Shaping a nanobody against a helical face of cingulin

The target is a protein annotated as cingulin, from a bacterial source, and the chain used here may be only one domain of it.

Target sequence: MADKNEEKRYKLWREIVKIDDKEESLQTLKRQYEQQVIHFHSEIQSIHHRMATLLALSPSSRQVIEQIESDNRTIQRQVNSYVEEELDELGKQTKKARRSFDEAREELISERNRLPWE

The binder is a nanobody, a single antibody domain of 118 residues, numbered sequentially rather than by an antibody scheme.

Starting sequence: QVQLVESGGGLVRPGGSLRLSCAASGSTSNILAMGWYRQAPGKQRELVARITGSGRTHYADSVKGRFTISRDNAKNAVYLQMNSLKPEDTAVYYCNAGLLSVTGDEYWGQGTQVTVSS

The site on the target is helical. It runs from Tyr10, Trp13, Arg14 and Val17, through an acidic stretch containing Asp20, Asp21 and Glu24, to Ser25, Thr28 and Leu29, with Arg105 and Arg112 nearby. The nanobody meets it with framework residues and its three binding loops, CDR1, CDR2 and CDR3.

All structures and binding effects here, however plausible, are computed predictions rather than measurements. Each variant carries a nanobody mutation and is compared with the incumbent, the best design so far.

His58Asn, in CDR2, is expected to help. The histidine lies against the target's Trp13, Val17 and Asp20 and hydrogen bonds to Asp20. Asparagine keeps that bond and the contacts with Trp13 and Val17, so a smaller polar group may simply fit better. Elsewhere, the binder's Gly53 gains a backbone hydrogen bond to the target's Glu24, while its Lys64 approaches the like-charged Arg112. This variant becomes the incumbent.

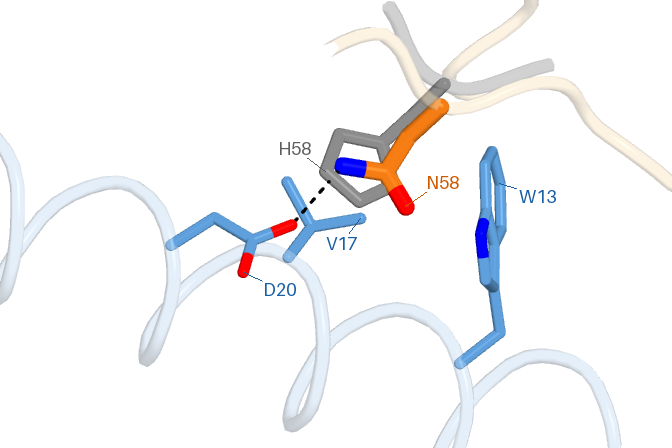
His58Asn, with the old side chain in gray, the new one in orange, and target residues Trp13, Val17 and Asp20 in blue. Only one of the repeated predictions is pictured each time, with dashes for its possible hydrogen bonds; the text follows the consensus of the predictions, so the two can differ.

With Leu99Gly, in CDR3, predicted affinity decreases sharply. The leucine has no steady target contact, the glycine grazes the target's Ser25, and the binder's Ser101 gains hydrogen bonds to that serine. These contacts do not explain the loss. Glycine makes a backbone more flexible, so perhaps the leucine supports the loop's shape.

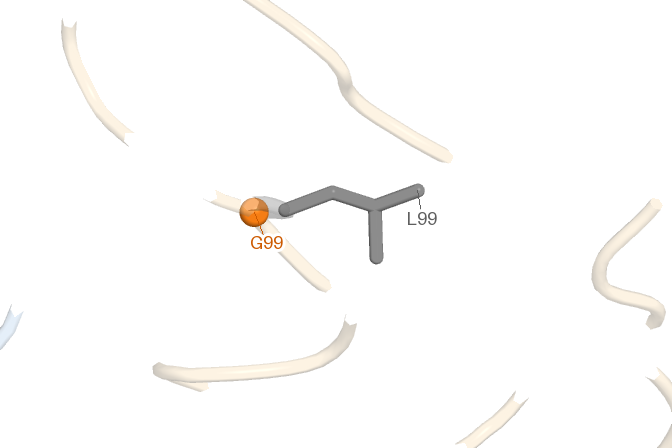
Leu99Gly, with no target residue close enough to be drawn.

Arg56Lys, in CDR2, leaves predicted binding essentially unchanged. Both side chains rest against the target's Asp20 and form a salt bridge with it, and both sit near its positively charged Arg105. Either long, basic residue seems to serve, and the incumbent keeps its arginine.

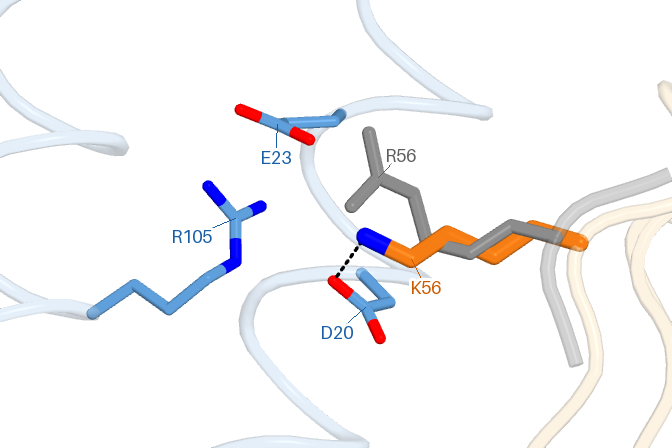
Arg56Lys beside target residues Asp20, Glu23 and Arg105.

Arg56Ser is expected to hurt. Short and neutral, serine only brushes the target's Asp20, and the salt bridge disappears. The repulsion from the target's Arg105 goes too, but that relief apparently does not repay the loss.

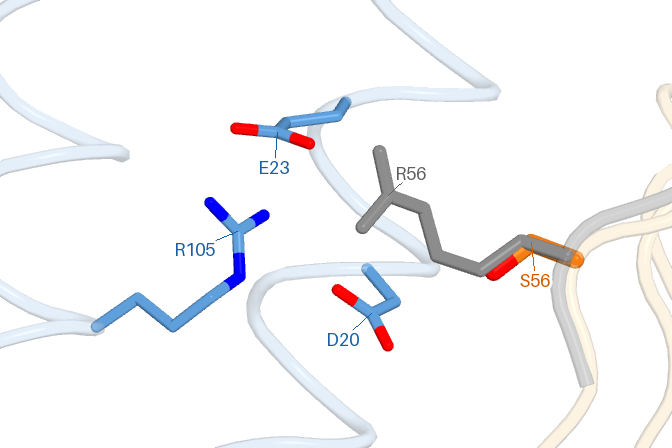
Arg56Ser beside target residues Asp20, Glu23 and Arg105.

For Tyr59His, in CDR2, predicted binding is improved. Either ring makes only glancing contact with the target's Trp13, so direct contacts offer no explanation. The binder's Lys64 no longer sits close to the target's Arg112, though it is unclear whether this matters. His59 joins Asn58 in the incumbent.

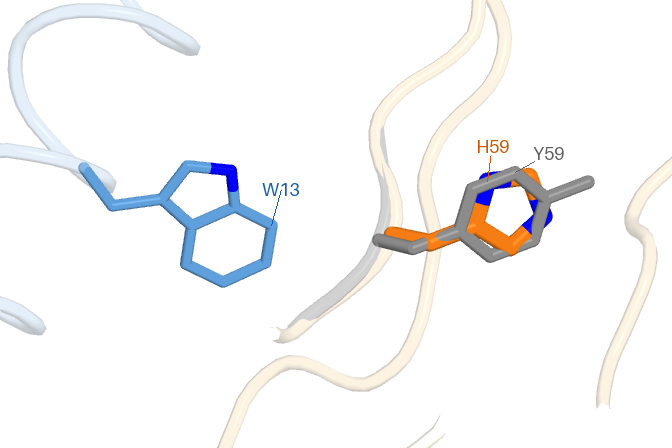
Tyr59His near the target's Trp13.

Leu99Gly, made now in this new background, reduces predicted binding, though less steeply than before. Again the binder's Ser101 gains hydrogen bonds to the target's Ser25. Added bonds evidently do not guarantee a better design, and Leu99 stays.

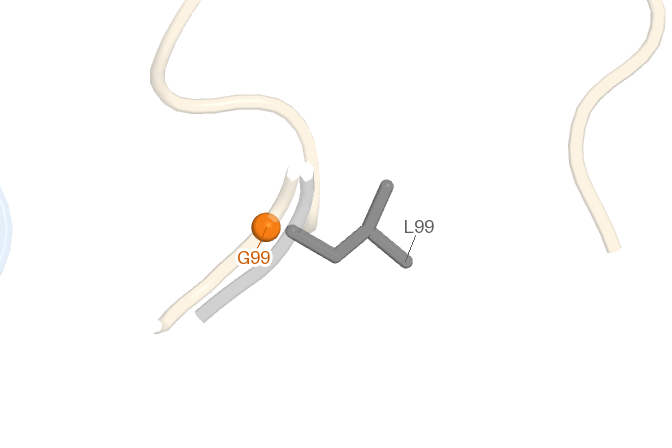
Leu99Gly, with no target residue near enough to appear.

Arg50His, in CDR2, is expected to hurt badly. The arginine lies along the target's Val17 and Asp21 and forms a salt bridge with Asp21. Histidine is shorter and mostly uncharged at neutral pH, so it probably cannot replace that pairing. The variant cannot be placed reliably on the target, which leaves its own contacts unknown.

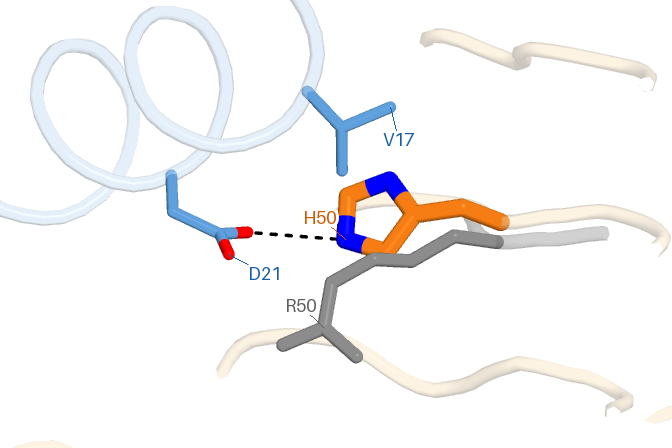
Arg50His with target residues Val17 and Asp21.

Leu100Gln, in CDR3, brings a large decrease in predicted affinity. The leucine nestles against the target's Ser25, Thr28 and Leu29, whereas the variant has no dependable modelled position. Glutamine is of broadly similar size but ends in a polar amide, which suggests that this patch needs a hydrophobic partner.

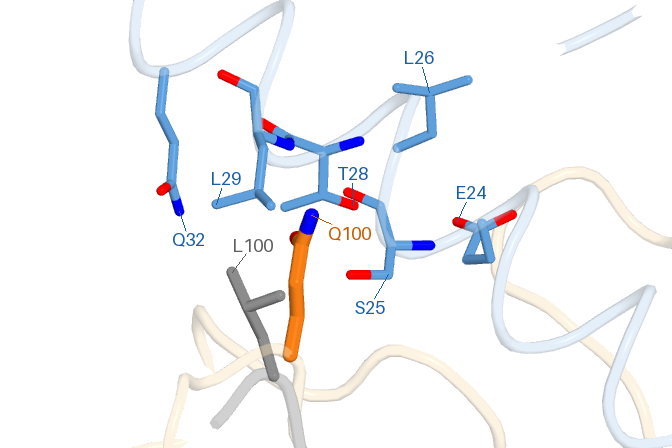
Leu100Gln laid onto the earlier design's pose, with target residues Glu24, Ser25, Leu26, Thr28, Leu29 and Gln32.

With Arg56Asp, predicted binding is greatly reduced. In this incumbent the arginine forms salt bridges with the target's Asp20 and Glu23. Aspartate would bring a negative charge toward those carboxylates, likely turning attraction into repulsion, and no convincing complex emerges.

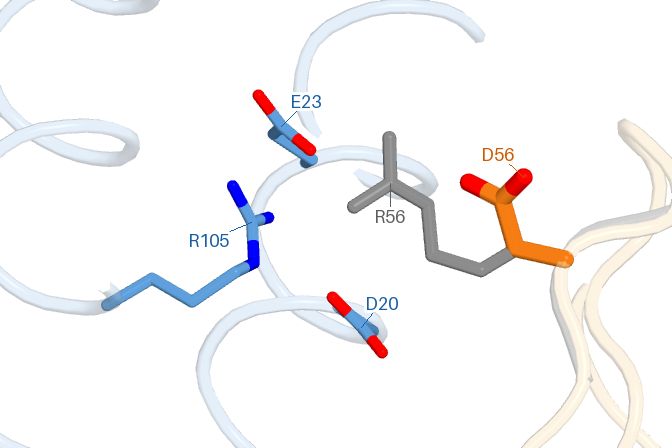
Arg56Asp laid onto the earlier design's pose, with target residues Asp20, Glu23 and Arg105.

Asn58Leu lowers predicted affinity steeply. Leucine might seem suited to the target's Trp13 and Val17, but its side chain cannot hydrogen bond to Asp20 as asparagine and histidine both do. That missing bond is a plausible cause, although the variant's placement is too uncertain to confirm it.

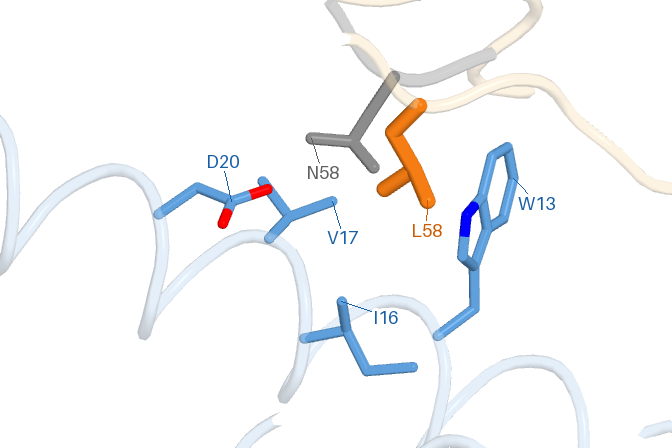
Asn58Leu among target residues Trp13, Ile16, Val17 and Asp20.

Leu100Ser is expected to hurt severely. Serine has little nonpolar surface with which to cover the target's Ser25, Thr28 and Leu29, and the binding arrangement becomes uncertain. With both a small and a larger polar residue faring poorly, leucine's hydrophobic bulk looks important.

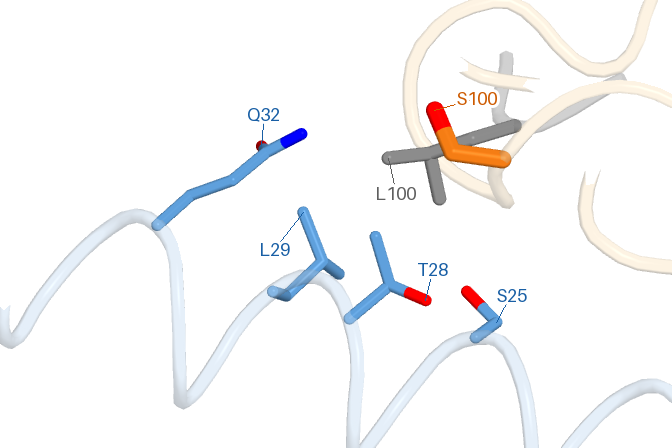
Leu100Ser laid onto the earlier design's pose, with target residues Ser25, Thr28, Leu29 and Gln32.

His59Met makes no appreciable difference to predicted binding. Methionine, like histidine, only skims the target's Trp13. The binder's Lys64 returns to the vicinity of the target's Arg112 without evident cost, which weakens the idea that separating them explains the gain from Tyr59His. The incumbent retains His59.

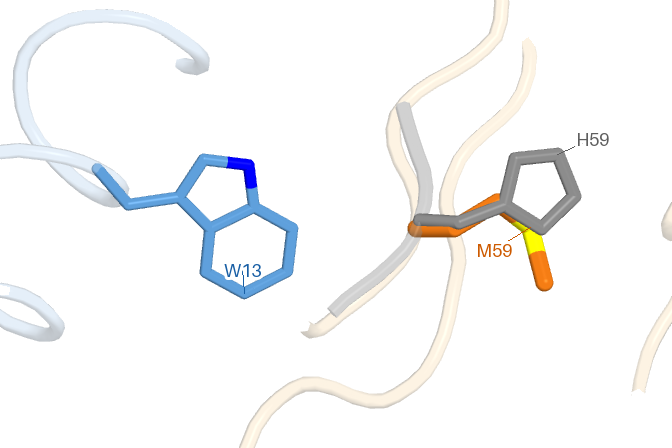
His59Met near the target's Trp13.

For Arg56Trp, predicted affinity decreases greatly. A rigid, neutral indole cannot reproduce arginine's salt bridges with the target's Asp20 and Glu23, and no trustworthy complex is obtained. Since serine also lacks the charge yet costs less, tryptophan's bulk may be an additional burden.

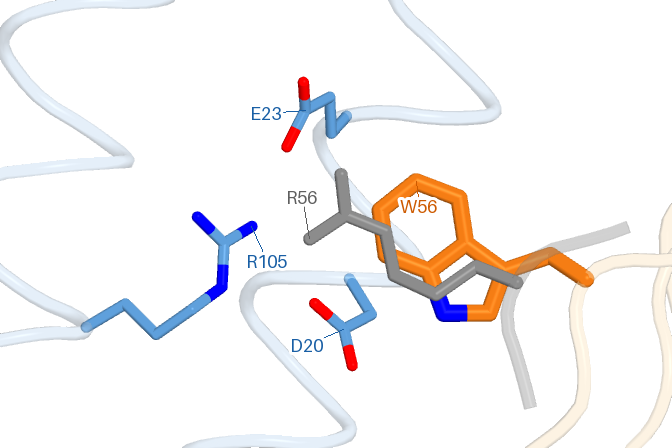
Arg56Trp beside target residues Asp20, Glu23 and Arg105.

With Leu32Ile, in CDR1, predicted affinity increases. The leucine touches the target's Glu24 and Ser25, while isoleucine settles against Asp21 and Glu24. The binder's Asn30 also gains a hydrogen bond to the target's Gln32. The two side chains are isomers, so the benefit probably comes from shape, with branching nearer the backbone seating the loop differently. Ile32 is carried forward in the new incumbent.

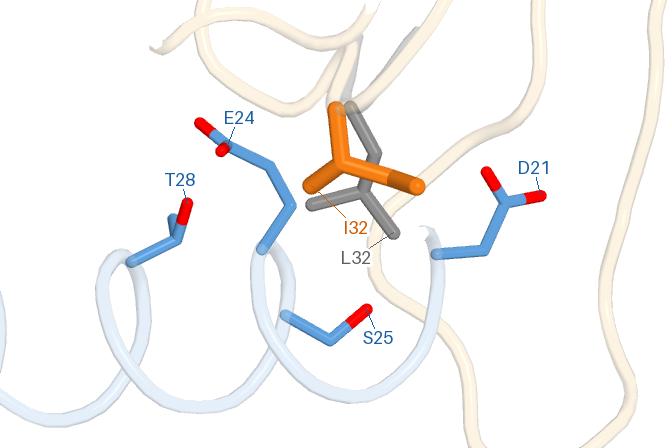
Leu32Ile with target residues Asp21, Glu24, Ser25 and Thr28.

Asn58Leu, repeated with Ile32 in place, again greatly reduces predicted binding. As before, the variant has no reliable placement, and the change in CDR1 does not appear to make up for removing a hydrogen-bond partner of the target's Asp20.

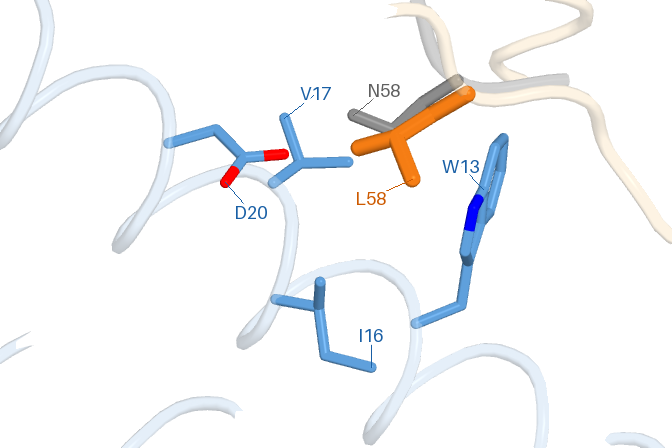
Asn58Leu in the Ile32 background, among target residues Trp13, Ile16, Val17 and Asp20.

Gly53Ala, in CDR2, is expected to be about neutral. The added methyl group turns a faint contact with the target's Glu24 into a fuller one. There seems to be room for it but little to gain, and Gly53 remains.

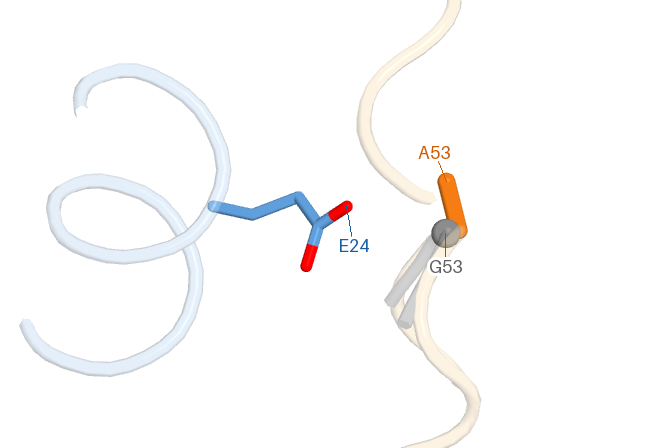
Gly53Ala next to the target's Glu24.

Predicted binding with Arg50Tyr is greatly reduced. Tyrosine could in principle cover the target's Val17 and offer a hydrogen bond, but it has no positive charge for Asp21, and the variant finds no well-defined position. Together with the histidine result, this points to a need for arginine's charge, its reach, or both.

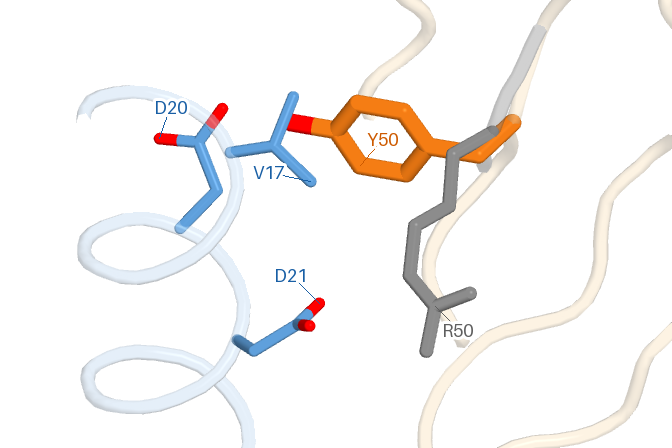
Arg50Tyr with target residues Val17, Asp20 and Asp21.

Arg56Lys, tested on the current incumbent, once more leaves predicted affinity about the same. Lysine preserves the salt bridge with the target's Asp20. The hydrogen bond from the binder's Asn30 to the target's Gln32 is lost without clear penalty, so that bond may contribute little. Arg56 is retained.

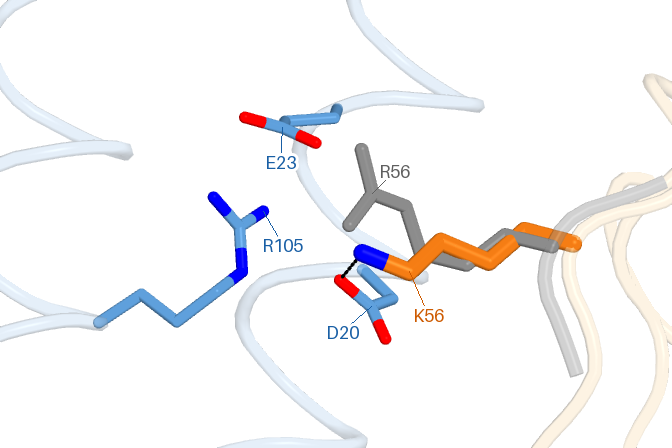
Arg56Lys in the Ile32 background, beside target residues Asp20, Glu23 and Arg105.

Ile32Asn is expected to hurt. Asparagine touches the target's Glu24 and Ser25 and forms hydrogen bonds to Ser25 and the backbone of Asp21. However, the binder's Asn30 loses its bond to the target's Gln32, and its Thr52 loses contact with Asp20. Polar groups must shed water to bind, and the new bonds may not repay that cost or replace isoleucine's nonpolar fit.

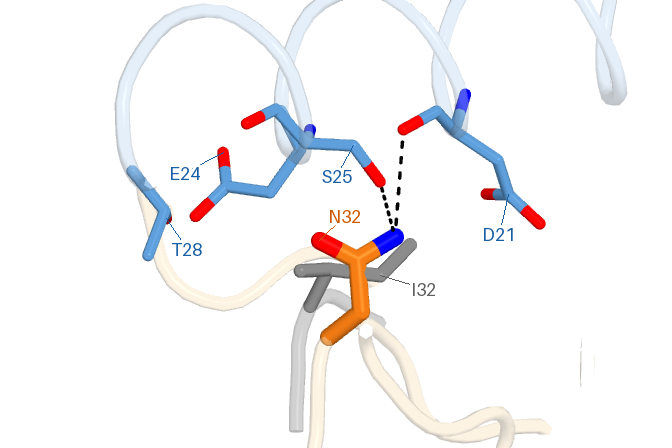
Ile32Asn with target residues Asp21, Glu24, Ser25 and Thr28.

The best design overall is therefore Leu32Ile + His58Asn + Tyr59His. Its predicted binding is greatly improved over the start, although the modelled interface is only moderately certain.

Final sequence: QVQLVESGGGLVRPGGSLRLSCAASGSTSNIIAMGWYRQAPGKQRELVARITGSGRTNHADSVKGRFTISRDNAKNAVYLQMNSLKPEDTAVYYCNAGLLSVTGDEYWGQGTQVTVSS

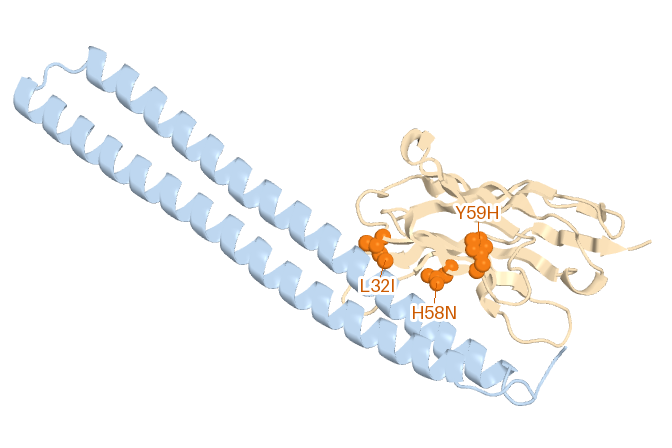
The final complex, with the target in pale blue, the binder in pale orange, and side chains that differ from the start as orange spheres.

The predictions favor a binder that meets the target's acidic stretch with long, positive side chains: arginine at position 50 for Asp21, and arginine or lysine at 56 for Asp20. Position 58 does best with a compact polar residue, asparagine, which hydrogen bonds to Asp20 while touching Trp13 and Val17. Nonpolar side chains are favored farther along the helix, with isoleucine at 32 against Asp21 and Glu24, and leucine at 100 against Ser25, Thr28 and Leu29. Position 59 prefers histidine or methionine to tyrosine for reasons the contacts leave open, and 53 accepts glycine or alanine.

The modelled interface also includes contacts untested by mutation. The binder's Thr52 and Ser54 hydrogen bond to Glu24, while its framework residues Tyr37, Glu46, Leu47, Ala60 and Asp61 engage the target around Tyr10, Trp13, Arg14 and Arg112. The predictions argue against losing the positive charge at binder position 50 or 56, placing leucine at 58, making 32 or 100 polar, or putting glycine at 99, even where a change adds hydrogen bonds.